Mutating a nanobody against a cupin domain protein

A histidine in a proline-rich loop lies at the centre of the site on this target, a cupin domain-containing protein. The binder is a nanobody (VHH) of 118 residues. All structures and outcomes here are computed: a prediction decides how each variant fares, and nothing is measured in an assay.

Target sequence: MPEITAIDDLTETPHAEVFTQREPRAVRLELDAGDEVPPHTHPGANVVLHLLDGRLDLSLDGETYELAPGDVARFSGEREISPQAVEASTALVVFAPAE

Starting nanobody: QVQLQESGGGLVQAGGSLRLSCAASGTSIKDYAVGWYRQAPGKERELVAGITQLGGTRYADSVKSRFTISRDNAKNTVYLQMNSLKPEDTAVYYCAAFNPEEPSTIYWGQGTQVTVSS

Modelled complex:
């Protein structure tokens, strides 16, 4: 049976694990307006971030990229990542092994 | 329960130095990315310095070369050394910690006031 999760039913914020299985790892990111995540990395992974709702400023190595709902970003987890919500935002983040 | 407590703030003359400490309890800080943020009255909160869980550091342009972030995992503490302080550095300083590998909240300290007089 596949693992199926209604991401709107998850309760942990700002991050909730979408599946119990970590390959692939998926995380729901939920930030209130003005909230941000400290700069961090995900070594050994490539990251896909799909903004589902809101408005998110995504900082990668100090460079900021504005995302709107429907946007999908792909980047290396070796970069320093710091999302900041301009509006209350929900994103799905999926991690794939870089090698 | 994870808690962060800032200390080391205070009143200092322009050109002076302060060292802020962010002491963690309830977890090992070694697994956390930590950011120092500041907020002056009437301004938005801004990142001042960050240290990743692997030790990489990043600084805001306004504090580059004057501030140094560091971690001491044995003492479960992250520091912000602030040199050559300017009146523009006056703000409440907060630390925030996040473990990117475990689902958790972002933990914030209560803040410490830094006041730089001219």
């Amino acid at each position: 049976m596949p693992e199926i999760t209604a991401i709107d039913d998850l309760t942990e914020t700002p991050h909730a694990e979408v599946f119990t299985q970590r390959e692939p790892r998926a995380v729901r990111l939920e930030l209130d307006a003005g909230d941000e995540v400290p700069p961090h990395t995900h070594p050994g992974a490539n990251v896909v971030l799909h903004l589902l709702d809101g408005r998110l400023d995504l900082s990668l190595d100090g460079e900021t990229y504005e995302l709107a709902p429907g946007d999908v970003a792909r980047f290396s987890g070796e970069r320093e990542i710091s999302p900041q919500a301009v509006e209350a935002s929900t994103a799905l983040v999926v991690f794939a092994p870089a090698e | 329960q994870v808690q962060l407590q800032e200390s080391g703030g205070g009143l200092v003359q322009a050109g002076g130095s302060l060292r802020l400490s962010c002491a963690a309890s309830g977890t090992s800080i070694k697994d956390y990315a930590v950011g120092w943020y500041r907020q002056a009255p009437g301004k938005e909160r801004e990142l001042v310095a960050g240290i990743t869980q692997l030790g990489g550091t990043r600084y805001a342009d306004s504090v580059k070369s004057r501030f140094t972030i560091s971690r001491d995992n044995a003492k479960n503490t992250v520091y912000l050394q602030m040199n050559s302080l300017k009146p523009e550095d006056t703000a409440v300083y907060y630390c925030a910690a996040f473990n990117p590998e475990e689902p958790s909240t972002i933990y914030w300290g209560q803040g410490t006031q830094v006041t730089v007089s001219s």

Residues are numbered sequentially along each chain, not by an antibody scheme. At the start, the nanobody's CDR1, CDR2 and CDR3 loops all meet the target's His40, while framework residues rest against its Glu36 and Pro39. Each variant is made from the best design so far, called the parent sequence, and compared with it. Mutations are always in the nanobody.

1. Gly35 in CDR1 only grazes the target's Pro38. Does Gly35→Val improve or worsen predicted binding? It worsens it, and the parent sequence stays. The variant cannot be placed on the target with confidence, so its contacts are unknown. A branched side chain may simply not fit where glycine has none.

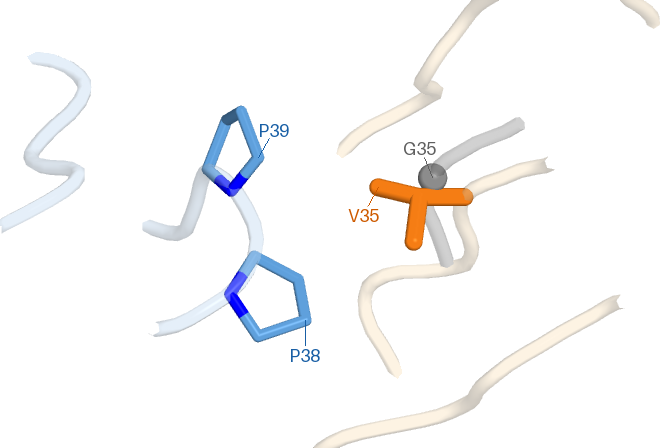
Gly35→Val near the target's Pro38 and Pro39, with the old side chain gray, the new one orange and target residues blue, as in all the close-ups. The close-ups each come from a single predicted structure, whose polar contacts are dashed; some don't hold up in repeat predictions, and the text doesn't count them.

2. Glu102 in CDR3 lightly brushes the target's Arg25. Does Glu102→Asp reduce the nanobody's predicted hold? No, the hold is about the same, and the mutation is not kept. Aspartate makes no steady target contact, and the neighbouring Glu101 loses its salt bridge to Arg25. Neither the longer side chain nor that bridge seems to count for much.

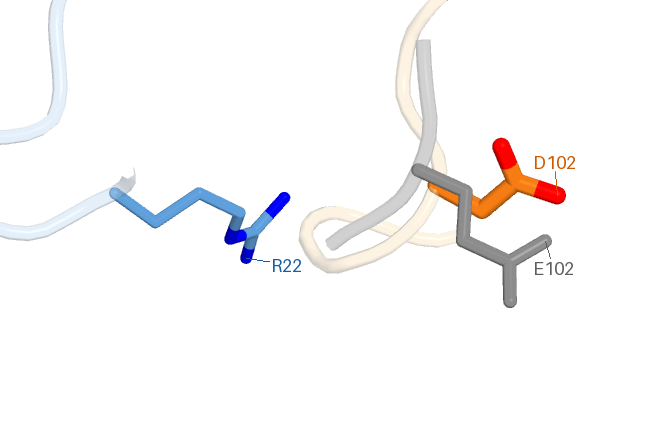
Glu102→Asp, shown with the target's Arg22.

3. Pro100 in CDR3 rests against the target's His40, and its backbone hydrogen-bonds to Arg25. Does Pro100→Gln make the nanobody less effective at binding? Yes, it is predicted to be less effective, so proline stays. Glutamine keeps the backbone bond but leaves His40 to lie against and hydrogen-bond with His42. The nanobody's Pro103 and Ser104 gain contacts with the target's His15 and Glu12, respectively, while its Leu54 leaves the target's Pro43 and its Glu101 loses a backbone bond to Arg22. These shifts suggest that the rigid proline helps set the loop's shape.

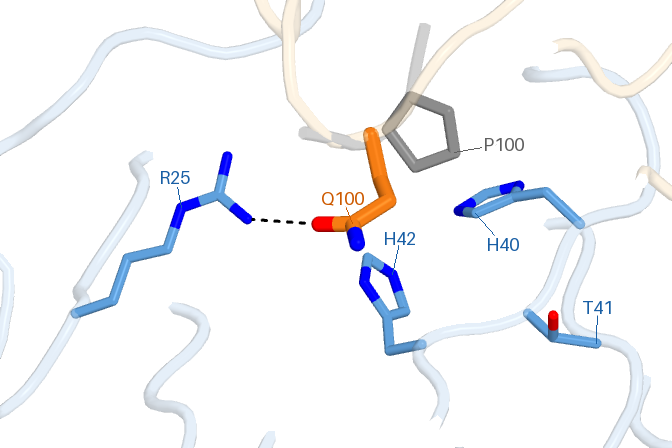
Pro100→Gln beside the target's Arg25, His40, Thr41 and His42.

4. Gln53 in CDR2 hydrogen-bonds to the backbone of the target's Thr41. Is predicted binding better or worse with Gln53→Glu? It is better, and this variant becomes the parent sequence. Glutamate hydrogen-bonds to the Thr41 side chain, and the nanobody's Ser104 gains a backbone-to-backbone bond with the target's His15. A carboxylate is a strong acceptor for a threonine hydroxyl, which may explain the gain.

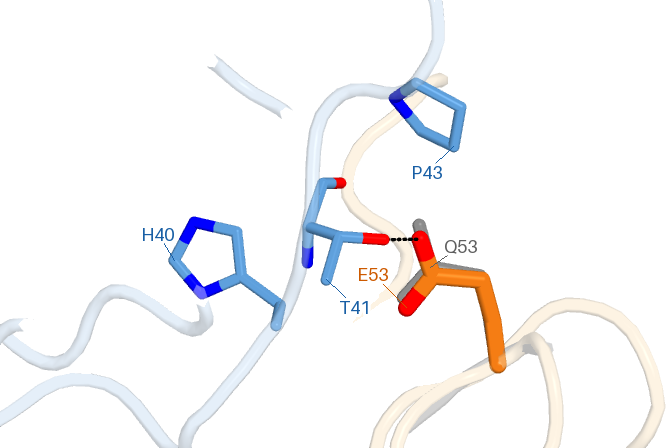
Gln53→Glu beside the target's His40, Thr41 and Pro43.

5. Pro103 in CDR3 now lies against the target's His15 and Arg25. Does Pro103→Leu loosen the modelled hold? No, the hold becomes far firmer, and leucine joins Glu53 in the parent sequence. It keeps both contacts and also reaches Val27 and Phe95 on the target's strands. Nearby, the backbone bond to Arg25 passes from the nanobody's Pro100 to Glu101, which loses its salt bridge to Arg25 and its backbone bond to Arg22. Covering a hydrophobic patch beyond proline's reach probably outweighs those polar losses.

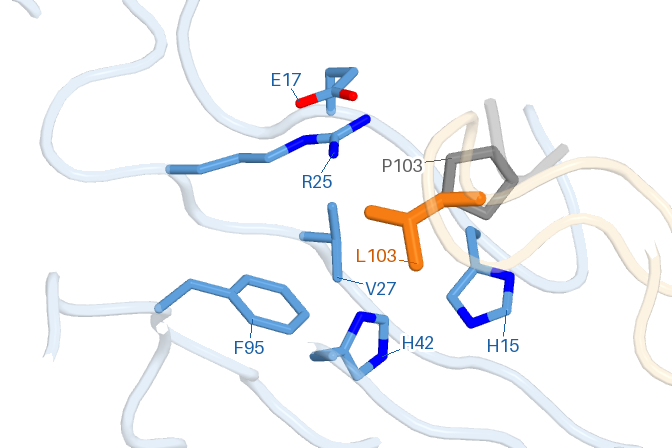
Pro103→Leu among the target's His15, Glu17, Arg25, Val27, His42 and Phe95.

6. Thr105 in CDR3 skims the target's Thr13 and Pro14. Is the nanobody expected to bind less effectively with Thr105→Lys? No, it is about equally effective, and the parent sequence is unchanged. Lysine forms a salt bridge with the target's Glu12. At the rim of an interface, water competes for both charges, so such a pair may add little.

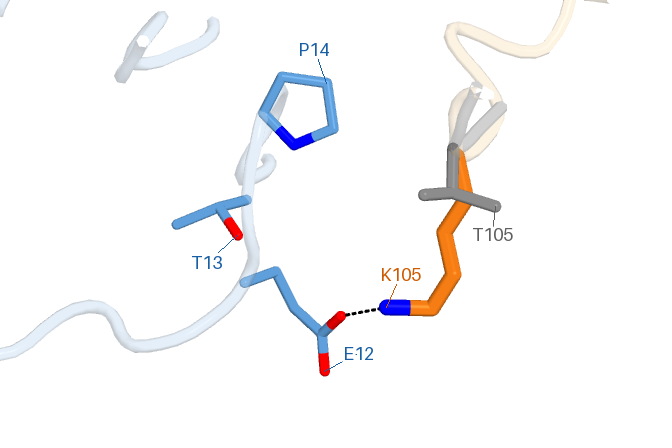
Thr105→Lys near the target's Glu12, Thr13 and Pro14.

7. Ser104 in CDR3 makes only glancing contact with the target's Pro14 and His15. Does Ser104→Asn help or harm predicted binding? It harms it, so serine remains. Asparagine just brushes His15, a change in contacts too small to explain the result.

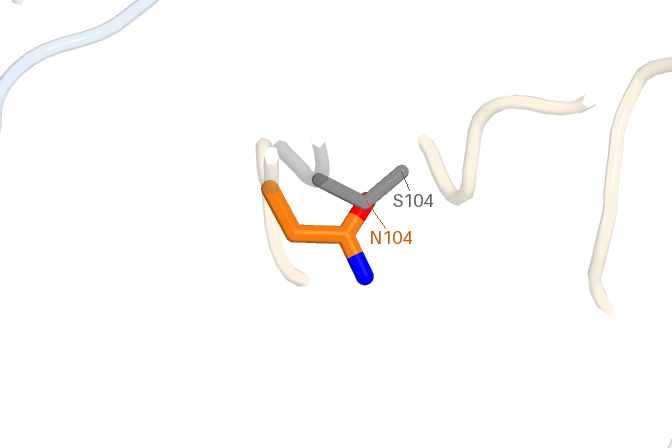
Ser104→Asn, with no target residue close enough to be drawn.

8. Phe98 in CDR3 nestles among the target's His15, Val37, Pro38 and His40. Does Phe98→Leu reduce the computed hold? Yes, the hold is reduced, and the variant is set aside. Leucine keeps the other contacts but loses Val37. The nanobody's Tyr37 and Leu47 gain contacts with the target's Glu36, while its Arg58 gives up Asp61 and Gly62 for a hydrogen bond to Ser59. Although hydrophobic, leucine probably fills this space less fully than a broad, flat ring.

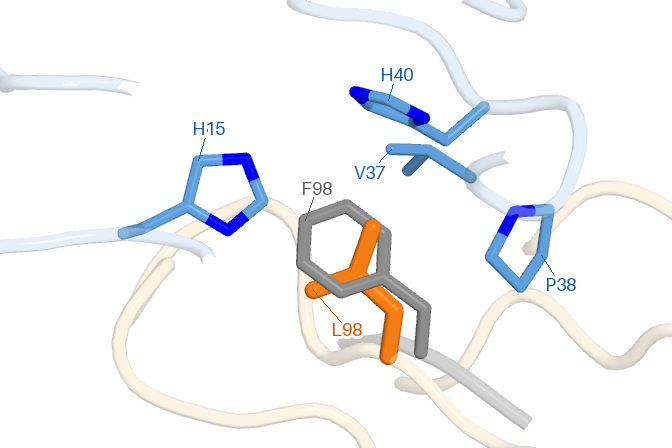
Phe98→Leu among the target's His15, Val37, Pro38 and His40.

9. The parent sequence still has Phe98 against those same target residues. Does Phe98→Thr make the nanobody a less effective binder? Yes, it is predicted to be far less effective, and phenylalanine stays. Threonine touches Val37, Pro38 and His40 but misses His15. The nanobody's Thr52 also comes away from His40, and its Leu103 from Val27 and Phe95. A small, polar side chain here seems to unsettle the surrounding packing as well as its own.

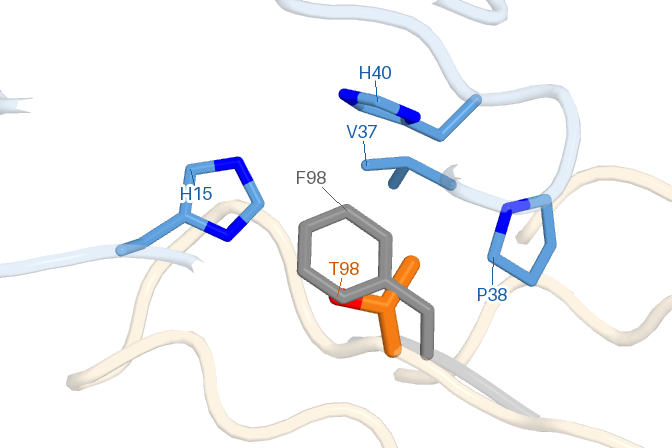
Phe98→Thr among the target's His15, Val37, Pro38 and His40.

10. Thr105 still sits lightly on the target's Thr13 and Pro14. Does Thr105→Val improve or worsen modelled binding? It worsens it, so threonine is retained. Valine makes the same faint contacts, which leaves the loss unexplained. Since lysine is tolerated, this rim position may prefer a side chain with a polar group.

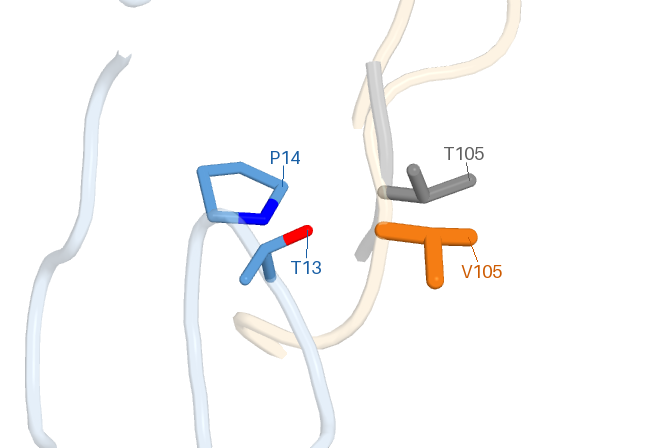
Thr105→Val near the target's Thr13 and Pro14.

11. Leu103 lies against the target's His15, Arg25, Val27 and Phe95. Does Leu103→Gln weaken the predicted hold? Yes, by a large margin, and leucine stays. Glutamine loses Phe95, keeps the other contacts and adds a hydrogen bond to the target's His42. Proline also misses Phe95 and fares far worse than leucine, so nonpolar contact at that depth appears to matter more than an extra hydrogen bond.

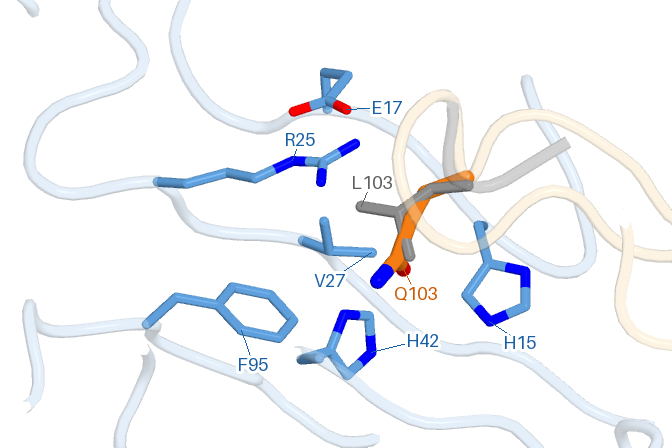
Leu103→Gln among the target's His15, Glu17, Arg25, Val27, His42 and Phe95.

12. Thr52 in CDR2 leans on the target's His40 and Glu80. Is binding predicted to be less effective with Thr52→Asn? No, it is more effective, and asparagine joins Glu53 and Leu103 in the parent sequence. It trades that packing for a hydrogen bond to Glu80, while the nanobody's Arg58 loses a bond to the backbone of the target's Asp61. The amide seems better placed than threonine's hydroxyl to donate to the carboxylate.

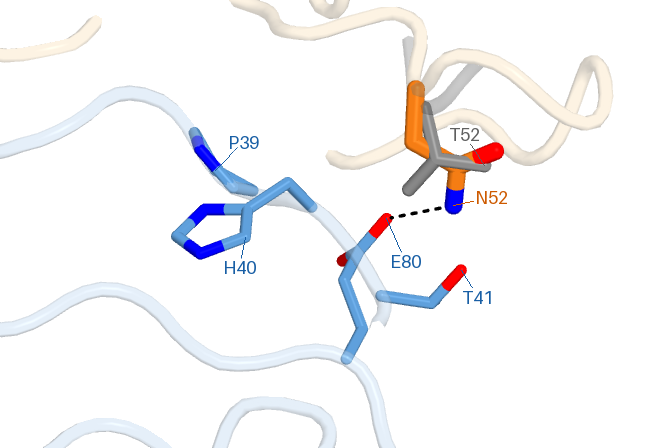
Thr52→Asn beside the target's Pro39, His40, Thr41 and Glu80.

13. Arg58 in CDR2 runs along the target's Asp61 and Gly62 and forms a salt bridge with Glu80. Does Arg58→Tyr raise or lower predicted binding? It lowers it, and arginine is kept. Tyrosine only grazes Glu80, and the nanobody's Tyr37 loses a hydrogen bond to the target's Glu36. This acidic patch probably suits a long, positive side chain better than a neutral ring.

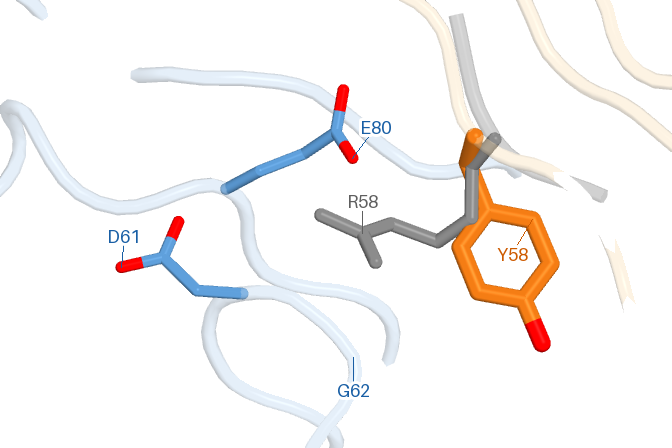
Arg58→Tyr near the target's Asp61, Gly62 and Glu80.

14. Phe98 continues to touch the target's His15, Val37, Pro38 and His40. Does Phe98→Ser reduce the expected hold? Yes, the hold is greatly reduced, and the parent sequence stands. Serine makes only faint contact with Val37 and Pro38. The nanobody's Leu103 loses the target's Val27 and its Tyr37 loses the bond to Glu36, although its Arg58, Glu101 and Leu103 gain hydrogen bonds involving backbone atoms. Together with leucine and threonine, this suggests that position 98 needs nonpolar bulk, which scattered hydrogen bonds cannot replace.

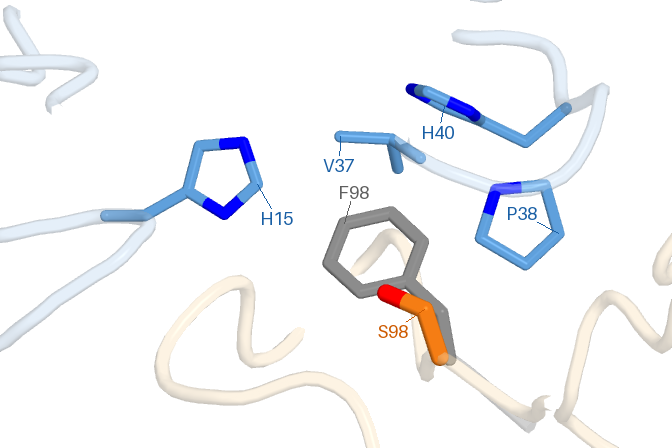
Phe98→Ser among the target's His15, Val37, Pro38 and His40.

15. Glu102 now hydrogen-bonds to the target's Arg25 through its backbone. Does Glu102→Leu leave the nanobody less effective at binding? No, it is predicted to be about as effective, and the mutation is not carried forward. Leucine makes the same backbone bond. With aspartate also neutral, the side chain here appears to matter little.

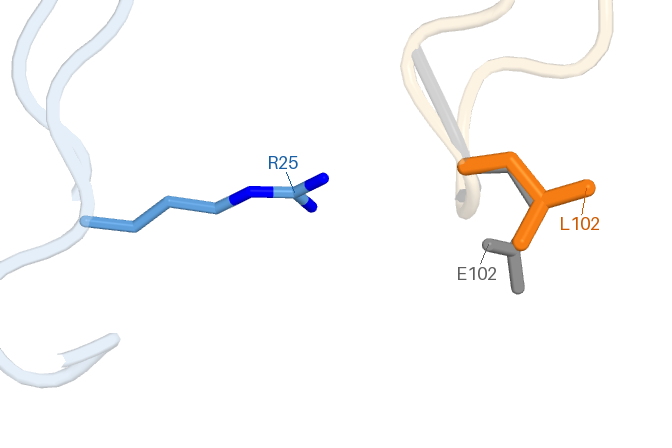
Glu102→Leu beside the target's Arg25.

16. Pro100 still rests against the target's His40. Does Pro100→Thr improve or worsen computed binding? It worsens it, so proline remains. Threonine keeps the His40 contact, and the only contact lost is between the nanobody's Arg58 and the target's Gly62, which hardly explains the result. As with glutamine, the cost may lie in removing proline's restraint on the backbone.

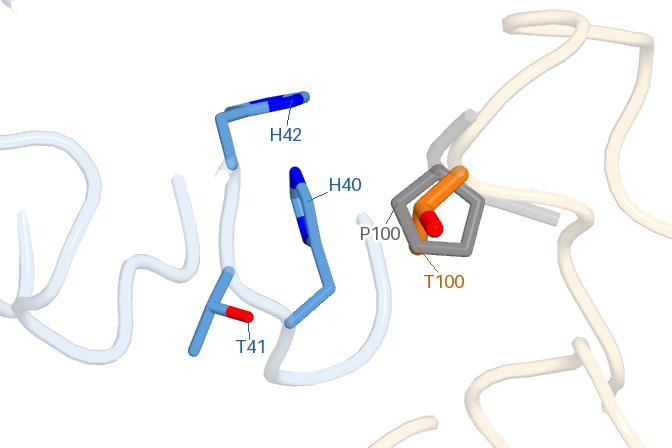
Pro100→Thr beside the target's His40, Thr41 and His42.

The best design overall is the variant from question 12, carrying Thr52→Asn/Gln53→Glu/Pro103→Leu. It is predicted to bind far better than the starting nanobody, and its interface is modelled with confidence.

Final nanobody: QVQLQESGGGLVQAGGSLRLSCAASGTSIKDYAVGWYRQAPGKERELVAGINELGGTRYADSVKSRFTISRDNAKNTVYLQMNSLKPEDTAVYYCAAFNPEELSTIYWGQGTQVTVSS

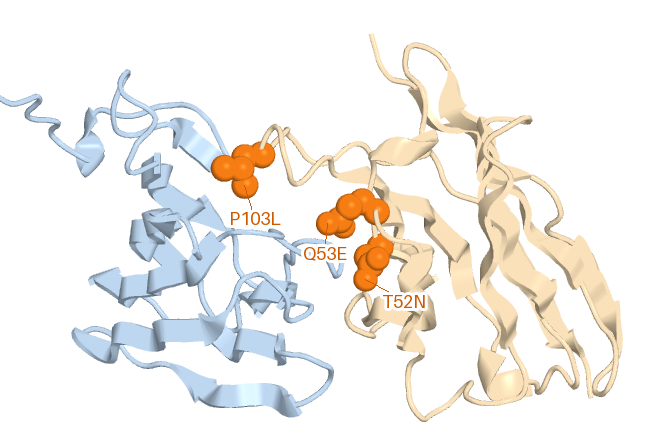
The whole final complex, with the target pale blue, the nanobody pale orange and the side chains that differ from the start as orange spheres.

The predictions favor a binder whose interface rests on two hydrophobic side chains in CDR3. Position 98 does best with a large aromatic ring among the target's His15, Val37, Pro38 and His40, and position 103 with a nonpolar side chain long enough to reach Val27 and Phe95. Between them, proline is preferred at position 100. In CDR2, the predictions favor polar partners matched to the target: an amide donor at 52 for Glu80, a carboxylate at 53 for Thr41, and a positive arginine at 58 for the acidic patch around Asp61 and Glu80.

The changes to avoid are smaller or polar side chains at 98 or 103, replacing Pro100 or Arg58, and valine in place of Gly35. At the rim, asparagine at 104 and valine at 105 are also disfavored, for less clear reasons, while position 102 tolerates both substitutions tried. An added hydrogen bond or salt bridge does not by itself improve predicted binding, least of all when it comes at the expense of the hydrophobic packing.